# Design review: a minibinder against a Nevskia Lrp/AsnC regulator

The target was an Lrp/AsnC family transcriptional regulator from Nevskia.

Target sequence: MRAELDRTDLRMLDELQRNGRIAVVELADKVALSPTACQRRLKKLEDSGVIGRYTAVLNPAALGLGIEAFVRVAIERQSKDATQAFEAAIRARPEVRACYVMTGDLDFLLHVQVADLAAFAEFSMRVLIGLPGVKDVRSSLVLEAIKRDEGLALVG

Starting binder sequence: GKKKVKVTAELNEEGLTELEKRLARKVAEDAVQYLQYKIDNGKKKLEGKEKRVRYSPSVEIIEREVDQ

Predicted complex (target, then binder):
Amino acid sequence: MRAELDRTDLRMLDELQRNGRIAVVELADKVALSPTACQRRLKKLEDSGVIGRYTAVLNPAALGLGIEAFVRVAIERQSKDATQAFEAAIRARPEVRACYVMTGDLDFLLHVQVADLAAFAEFSMRVLIGLPGVKDVRSSLVLEAIKRDEGLALVG
Amino acid sequence: GKKKVKVTAELNEEGLTELEKRLARKVAEDAVQYLQYKIDNGKKKLEGKEKRVRYSPSVEIIEREVDQ
């Protein structure tokens, strides 16, 4: 365990990951603390970095971003400079929501969100092919989301 | 029998490198699978008997009403 978290801390974190805008008074009530004690614990969780940041989760469809894809990319692995160039280029692309170095025979997994199929075709056939070192691309479009990220399993 | 919609792709690979050909084929495959799924599951409807959409100089997707 990276930090000394007790069961109350874990219950607070569980509530917060479901509702980051929960009022301190309500959170305190849910975890059986006074508001003052709850606020102190909350500050410690924030200051320690156990709570990384607060943000809003947006609905891409409501914003006209109807295509979600996961894209596997292989690059030429002959130098660290080539790899760094690819990574820098990926960080600059707003279409790419996330990028991970992966085990297996393809090097990267990209999470891509764009408006429509034409935008995806443009991204695939013009943007990706122009990135440094790309030798193979294998994409899969999300047809349907069965389960979205619902947070971490914290309590037993 | 019921009428169904079949999604297909037309590719123009002239002048493309081998990498570009693979990407064009993958784009076409992805688009066909995506659109076929949405139509089959009632999430998208074909207006009329045929719709053609050009996604790039190399890739055109066709939605066409066919007899079952």

All structures and binding effects described here were predicted by computation, and none was measured in a laboratory.

## The middle of the first helix

Step 1 made the mutation V27F in the binder's first helix, where valine had rested against target Ala121 and Met125. For binding to the target, V27F was predicted to be highly beneficial, and the variant became the incumbent, the design on which further mutations were made. Phe27 kept both contacts and also reached target Phe120. Elsewhere, binder Tyr55 gained target Ala121 and binder Val59 gained target Met125, while binder Glu20 eased away from target Ile129. The ring probably filled a hydrophobic space that valine had left partly empty.

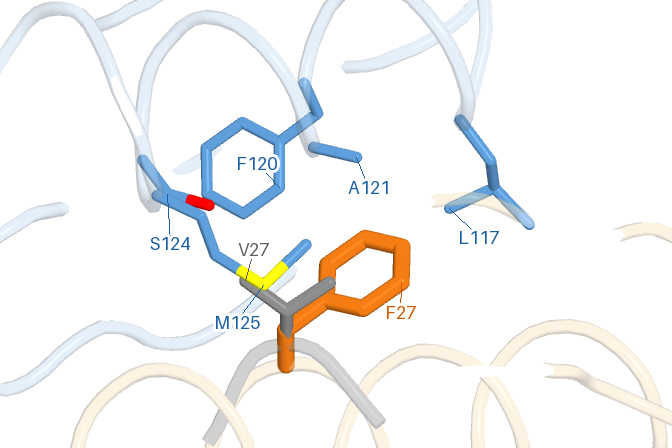
V27F, with the old side chain in gray, the new one in orange, and target residues including Phe120, Ala121 and Met125 in blue. In every panel, a dashed line is a polar contact in that particular model; the description keeps to bonds found in a majority of the models.

Step 2, D30F, replaced an aspartate that hydrogen-bonded to target Ser139 and lay against Leu141. In this mutant, predicted target binding was greatly diminished. Phe30 touched target Phe120, Ser139 and Leu141 but made no hydrogen bond, suggesting that added hydrophobic contact could not replace a small polar partner for the serine.

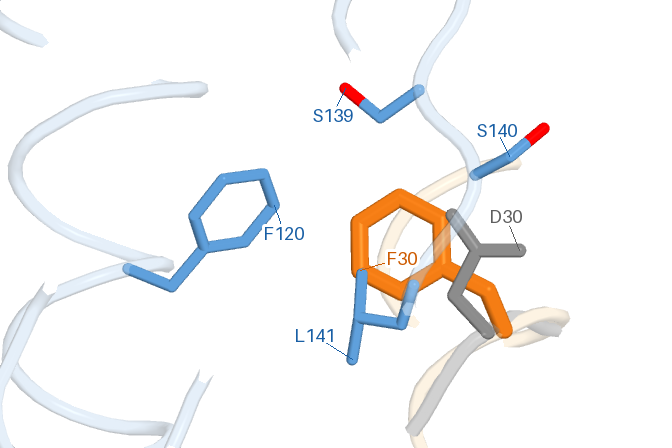
D30F beside target Phe120, Ser139 and Leu141.

## The hydrophobic patches at target Ile129 and Leu117

Step 3 introduced L19Y near the start of the helix, where leucine had leaned on target Ile129. The predicted affinity conferred by L19Y trailed that of the incumbent. Tyrosine retained that contact and added target Val134 and Lys135, so lost contacts did not explain the result. The site may suit a compact aliphatic side chain better than a ring.

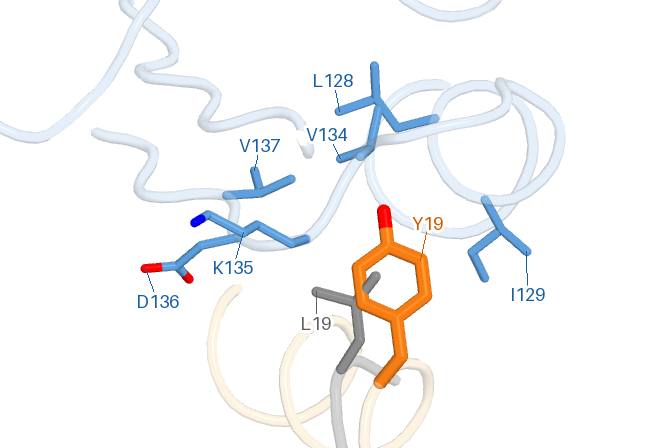
L19Y with target Ile129, Val134 and Lys135.

Step 4, A31I, enlarged an alanine that sat against target Leu117. The mutation sharply weakened modelled binding. Ile31 met the same leucine and found no new partner, so its branched side chain probably crowded an already close fit.

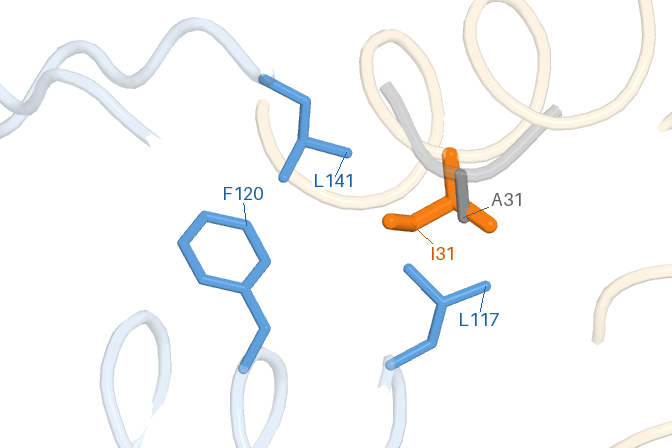
A31I near target Leu117, Phe120 and Leu141.

Step 5, E20Y, changed a glutamate that only grazed target Ile129 in the incumbent. For target binding, E20Y was predicted to be strongly detrimental. The variant could not be placed reliably on the target, which left no dependable contacts from which to infer a cause.

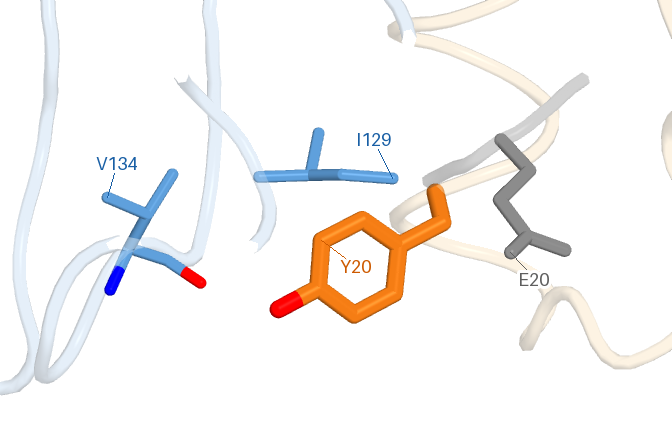
E20Y laid onto the earlier design's pose, with target Ile129 and Val134.

## The target strand around Ser139 and its flanks

Step 6, K26N, replaced a lysine that lay against target Ser139 and hydrogen-bonded to its backbone. In this mutant, predicted target binding was enhanced, and the incumbent now carried both V27F and K26N. Asn26 preserved both interactions and added a hydrogen bond to the serine's side chain. A short amide, able to donate and accept hydrogen bonds, plausibly matched this strand better than a long, flexible lysine.

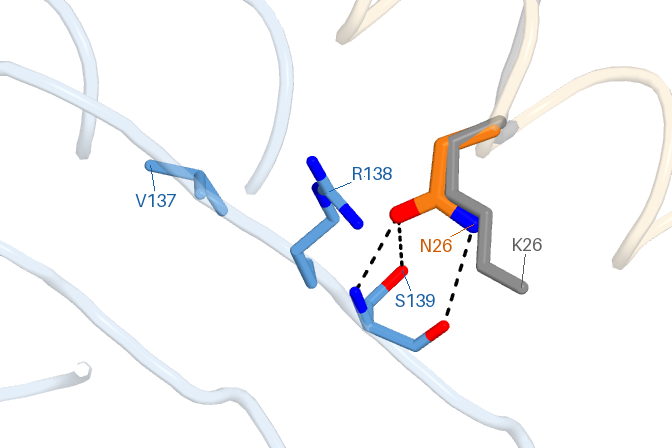
K26N alongside target Val137, Arg138 and Ser139.

Step 7, E20D, shortened the binder's Glu20, which in the new incumbent again rested on target Ile129. The computed affinity of the variant fell below the incumbent's. Asp20 only brushed the isoleucine, and packing was lost between binder Asn26 and target Ser139 and between binder Ala31 and target Leu117. With the charge unchanged, aspartate's shorter reach or lower helix propensity may have been responsible.

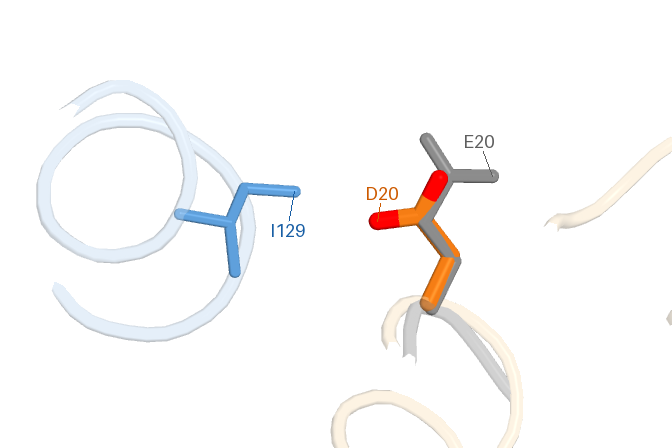
E20D next to target Ile129.

Step 8 made L35F farther along the helix, where leucine had contacted target Leu117. L35F greatly weakened predicted binding. Phe35 still touched that residue, but binder Ala31 no longer did. The larger ring may have propped the helix away from the target.

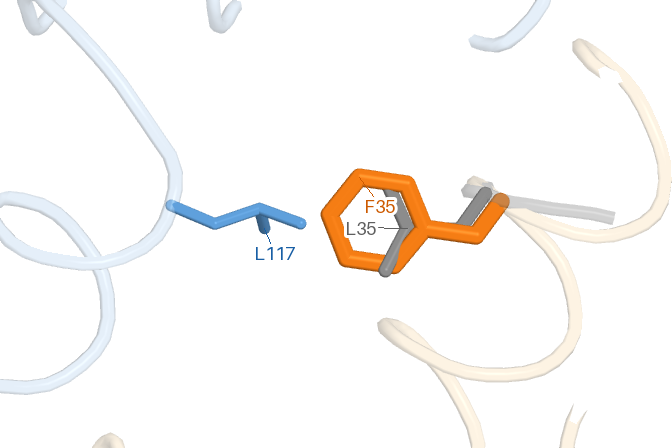
L35F next to target Leu117.

Step 9, L19W, returned to the binder leucine resting on target Ile129. For binding to the target, L19W was computed to be detrimental. Tryptophan spread across target Ile129, Val134, Lys135, Asp136 and Val137, but binder Arg22 lost its hydrogen bond to the target Lys135 backbone, and binder Asn26 lost its packing against target Ser139. As with tyrosine, a broader footprint seemed to come with a poorer fit.

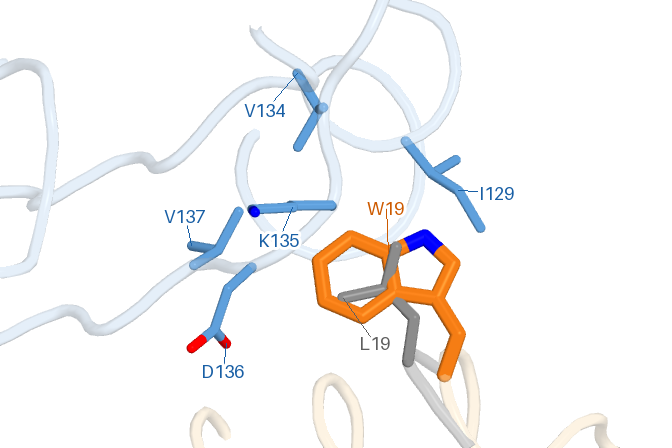
L19W with target Ile129, Val134, Lys135, Asp136 and Val137.

Step 10, D30N, removed the charge from the aspartate that bonded to target Ser139 and touched Leu141. Predicted target binding was essentially preserved in this mutant, and the incumbent was retained. Asn30 stayed against the leucine and bonded to the serine's backbone, while binder Asn26 lost its bond to the serine's side chain. Position 30 apparently did not need a negative charge, and the local hydrogen bonds seemed able to rearrange at little cost.

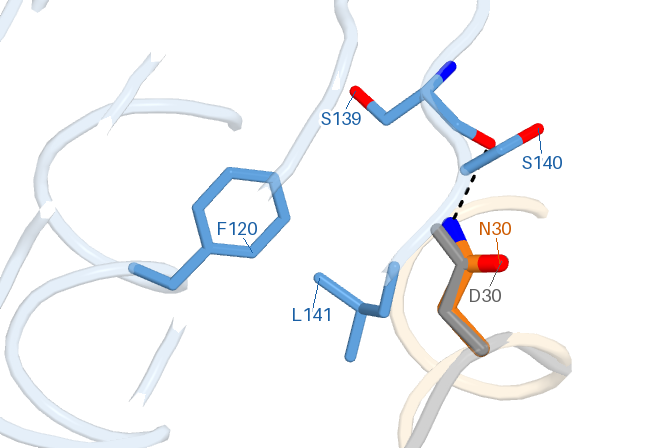
D30N beside target Ser139, Ser140 and Leu141.

Step 11, L23K, replaced a leucine nestled against target Ile129 and Val137. The predicted affinity conferred by L23K trailed far behind that of the incumbent. Lys23 kept both partners and reached target Met125. Binder Gln33 also gained target Leu143, while binder Asn26 fitted less closely to target Ser139. The likely penalty was the burial of a charged group among hydrophobic side chains.

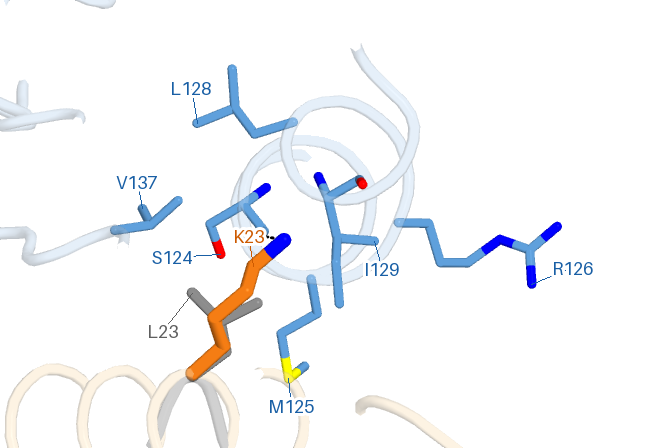
L23K among target Met125, Ile129 and Val137.

## The two ends of the first helix

Step 12, Q33F, altered a glutamine that made only glancing contact with target Leu143. The mutation severely weakened computed binding. No trustworthy arrangement of the complex emerged, so the contacts could not explain the loss.

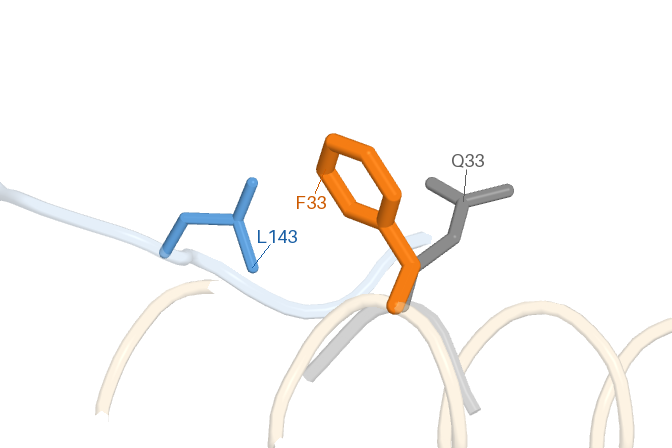
Q33F near target Leu143.

Step 13, L35A, trimmed the binder leucine that met target Leu117. For binding to the target, L35A was predicted to be detrimental. Ala35 had no consistent target contact, and packing also lapsed between binder Ala31 and target Leu117 and between binder Asn26 and target Ser139. Taken with L35F, this suggested a preference for intermediate size, with alanine too short and phenylalanine too bulky.

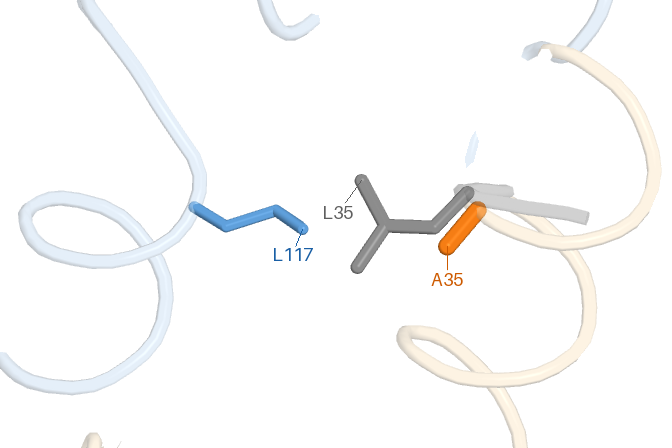
L35A next to target Leu117.

Step 14 made T17S in the binder loop before the helix, where threonine had no lasting contact with the target. Modelled target binding was about preserved in the mutant, which was not carried forward. Serine likewise found no stable partner, consistent with a conservative change outside the interface.

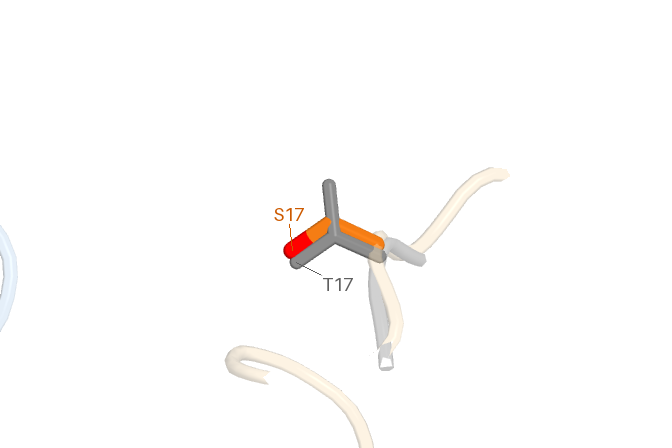
T17S, with no target residue close enough to be drawn.

## The target surface from Ile129 to Glu144

Step 15, N26L, replaced the asparagine that hydrogen-bonded to both the backbone and the side chain of target Ser139. The expected affinity conferred by N26L fell short of the incumbent's. Leucine lay along target Val137, Arg138 and Ser139 but formed neither bond. Since the two side chains are similar in size, asparagine's advantage probably came from its polar amide.

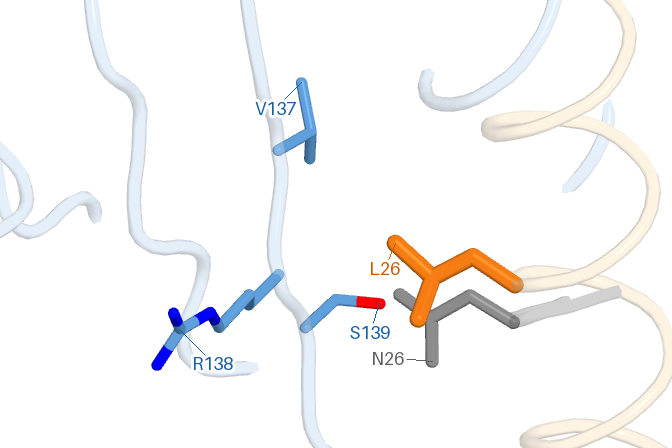
N26L alongside target Val137, Arg138 and Ser139.

Step 16 repeated L19Y, now in the presence of K26N, at the leucine touching target Ile129. L19Y again weakened predicted binding. Tyr19 contacted target Ile129 and Lys135, while binder Asn26 lost its close fit to target Ser139. The same outcome in both backgrounds supported a preference for leucine over large aromatics here.

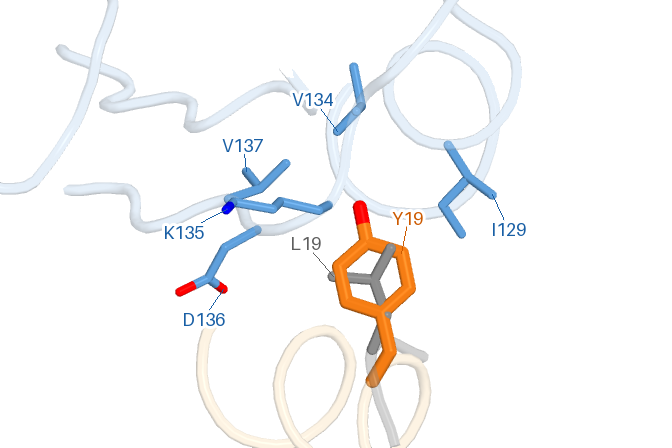
L19Y with target Ile129, Val134 and Lys135.

Step 17, R22K, exchanged an arginine that hydrogen-bonded to the backbone of target Lys135 and formed a salt bridge with Asp136. For target binding, R22K was predicted to be roughly neutral, and arginine stayed in the incumbent. Lys22 gave up the backbone bond but kept the salt bridge and settled against the aspartate, while binder Gln33 gained target Leu143. Either positive side chain appeared adequate.

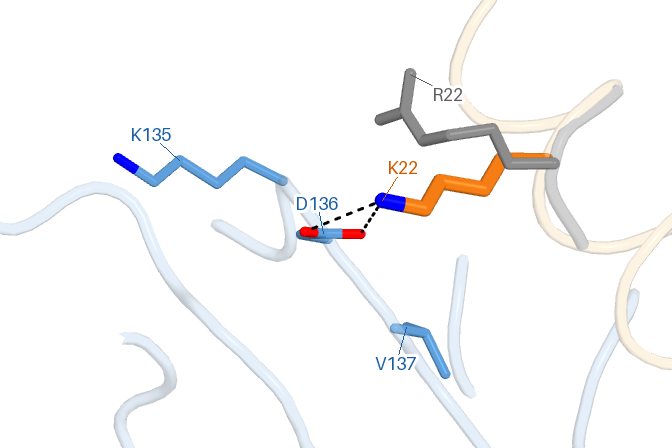
R22K beside target Lys135, Asp136 and Val137.

Step 18, Y37V, replaced a tyrosine that lay on target Leu143 and hydrogen-bonded to Glu144. In this mutant, computed target binding was diminished. Valine scarcely reached the leucine and lost the hydrogen bond, although binder Gln33 picked up contact with target Leu143. Tyrosine's length and hydroxyl probably helped, but this mutation could not separate their contributions.

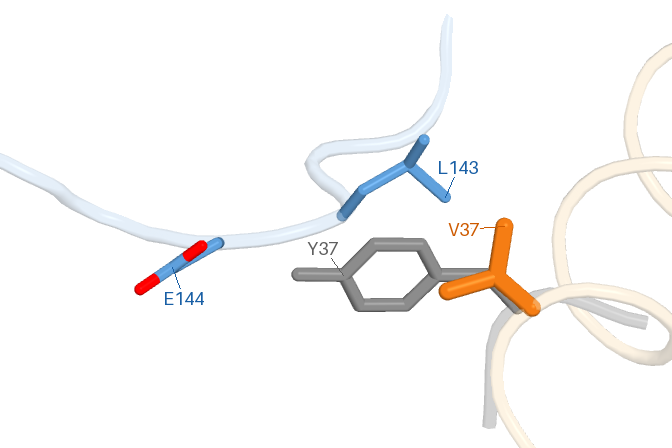
Y37V with target Leu143 and Glu144.

Step 19, D30S, shortened the aspartate that bonded to target Ser139 and rested on Leu141. The predicted affinity conferred by D30S about equalled that of the incumbent, which remained unchanged. Like asparagine, Ser30 bonded to the backbone of target Ser139 and kept the leucine contact. Together with D30F, these results pointed to a site for a small hydrogen-bonding residue, charged or not.

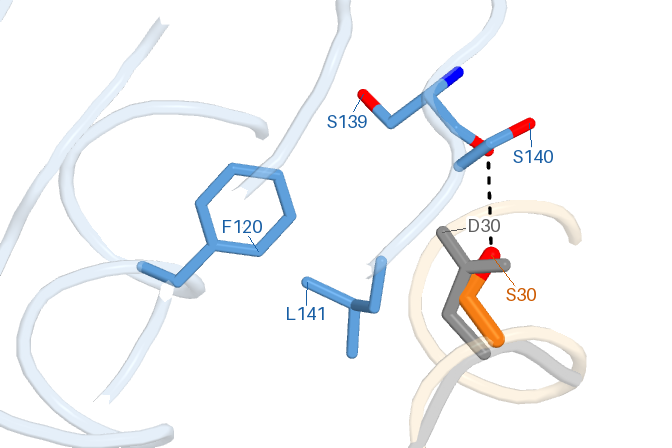
D30S beside target Ser139, Ser140 and Leu141.

## The interface as a whole

The best design overall carried V27F and K26N. It was predicted to bind far better than the starting design, and its interface was modelled with confidence.

Final binder sequence: GKKKVKVTAELNEEGLTELEKRLARNFAEDAVQYLQYKIDNGKKKLEGKEKRVRYSPSVEIIEREVDQ

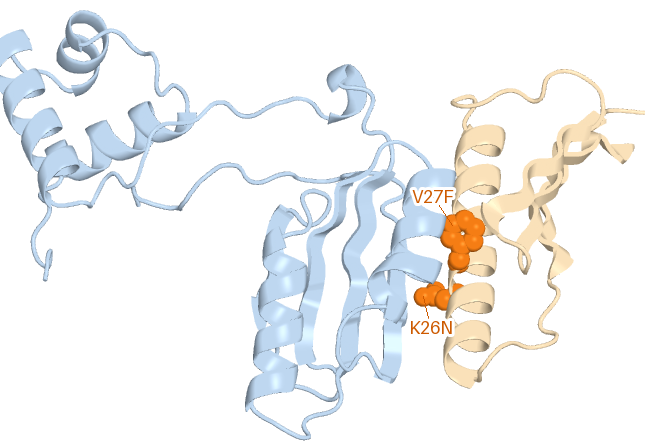
The final complex, with the target in pale blue, the binder in pale orange, and the side chains changed by V27F and K26N as orange spheres.

The predictions favored a binder helix with a closely fitted hydrophobic face. At its center, Phe27 met target Phe120, Ala121 and Met125. Toward one end, binder Leu19 and Leu23 covered target Ile129, with glutamate preferred at position 20. Toward the other, a small Ala31 and a medium-sized Leu35 fitted against target Leu117, and binder Tyr37 reached target Leu143 and Glu144. Binder Tyr34, Lys38, Tyr55, Ser56 and Val59 also made contacts, but their preferences were not tested.

Along the target strand, the predictions favored polar partners on the binder: asparagine at 26 and aspartate, asparagine or serine at 30 for target Ser139, and arginine or lysine at 22 for target Asp136. They argued against hydrophobic replacements at 26 and 30, a charge at 23, added bulk at 31, shorter side chains at 20, 35 and 37, and the aromatics tried at 19, 20, 33 and 35. Among the positions tested, only 27 gained predicted affinity from a larger side chain.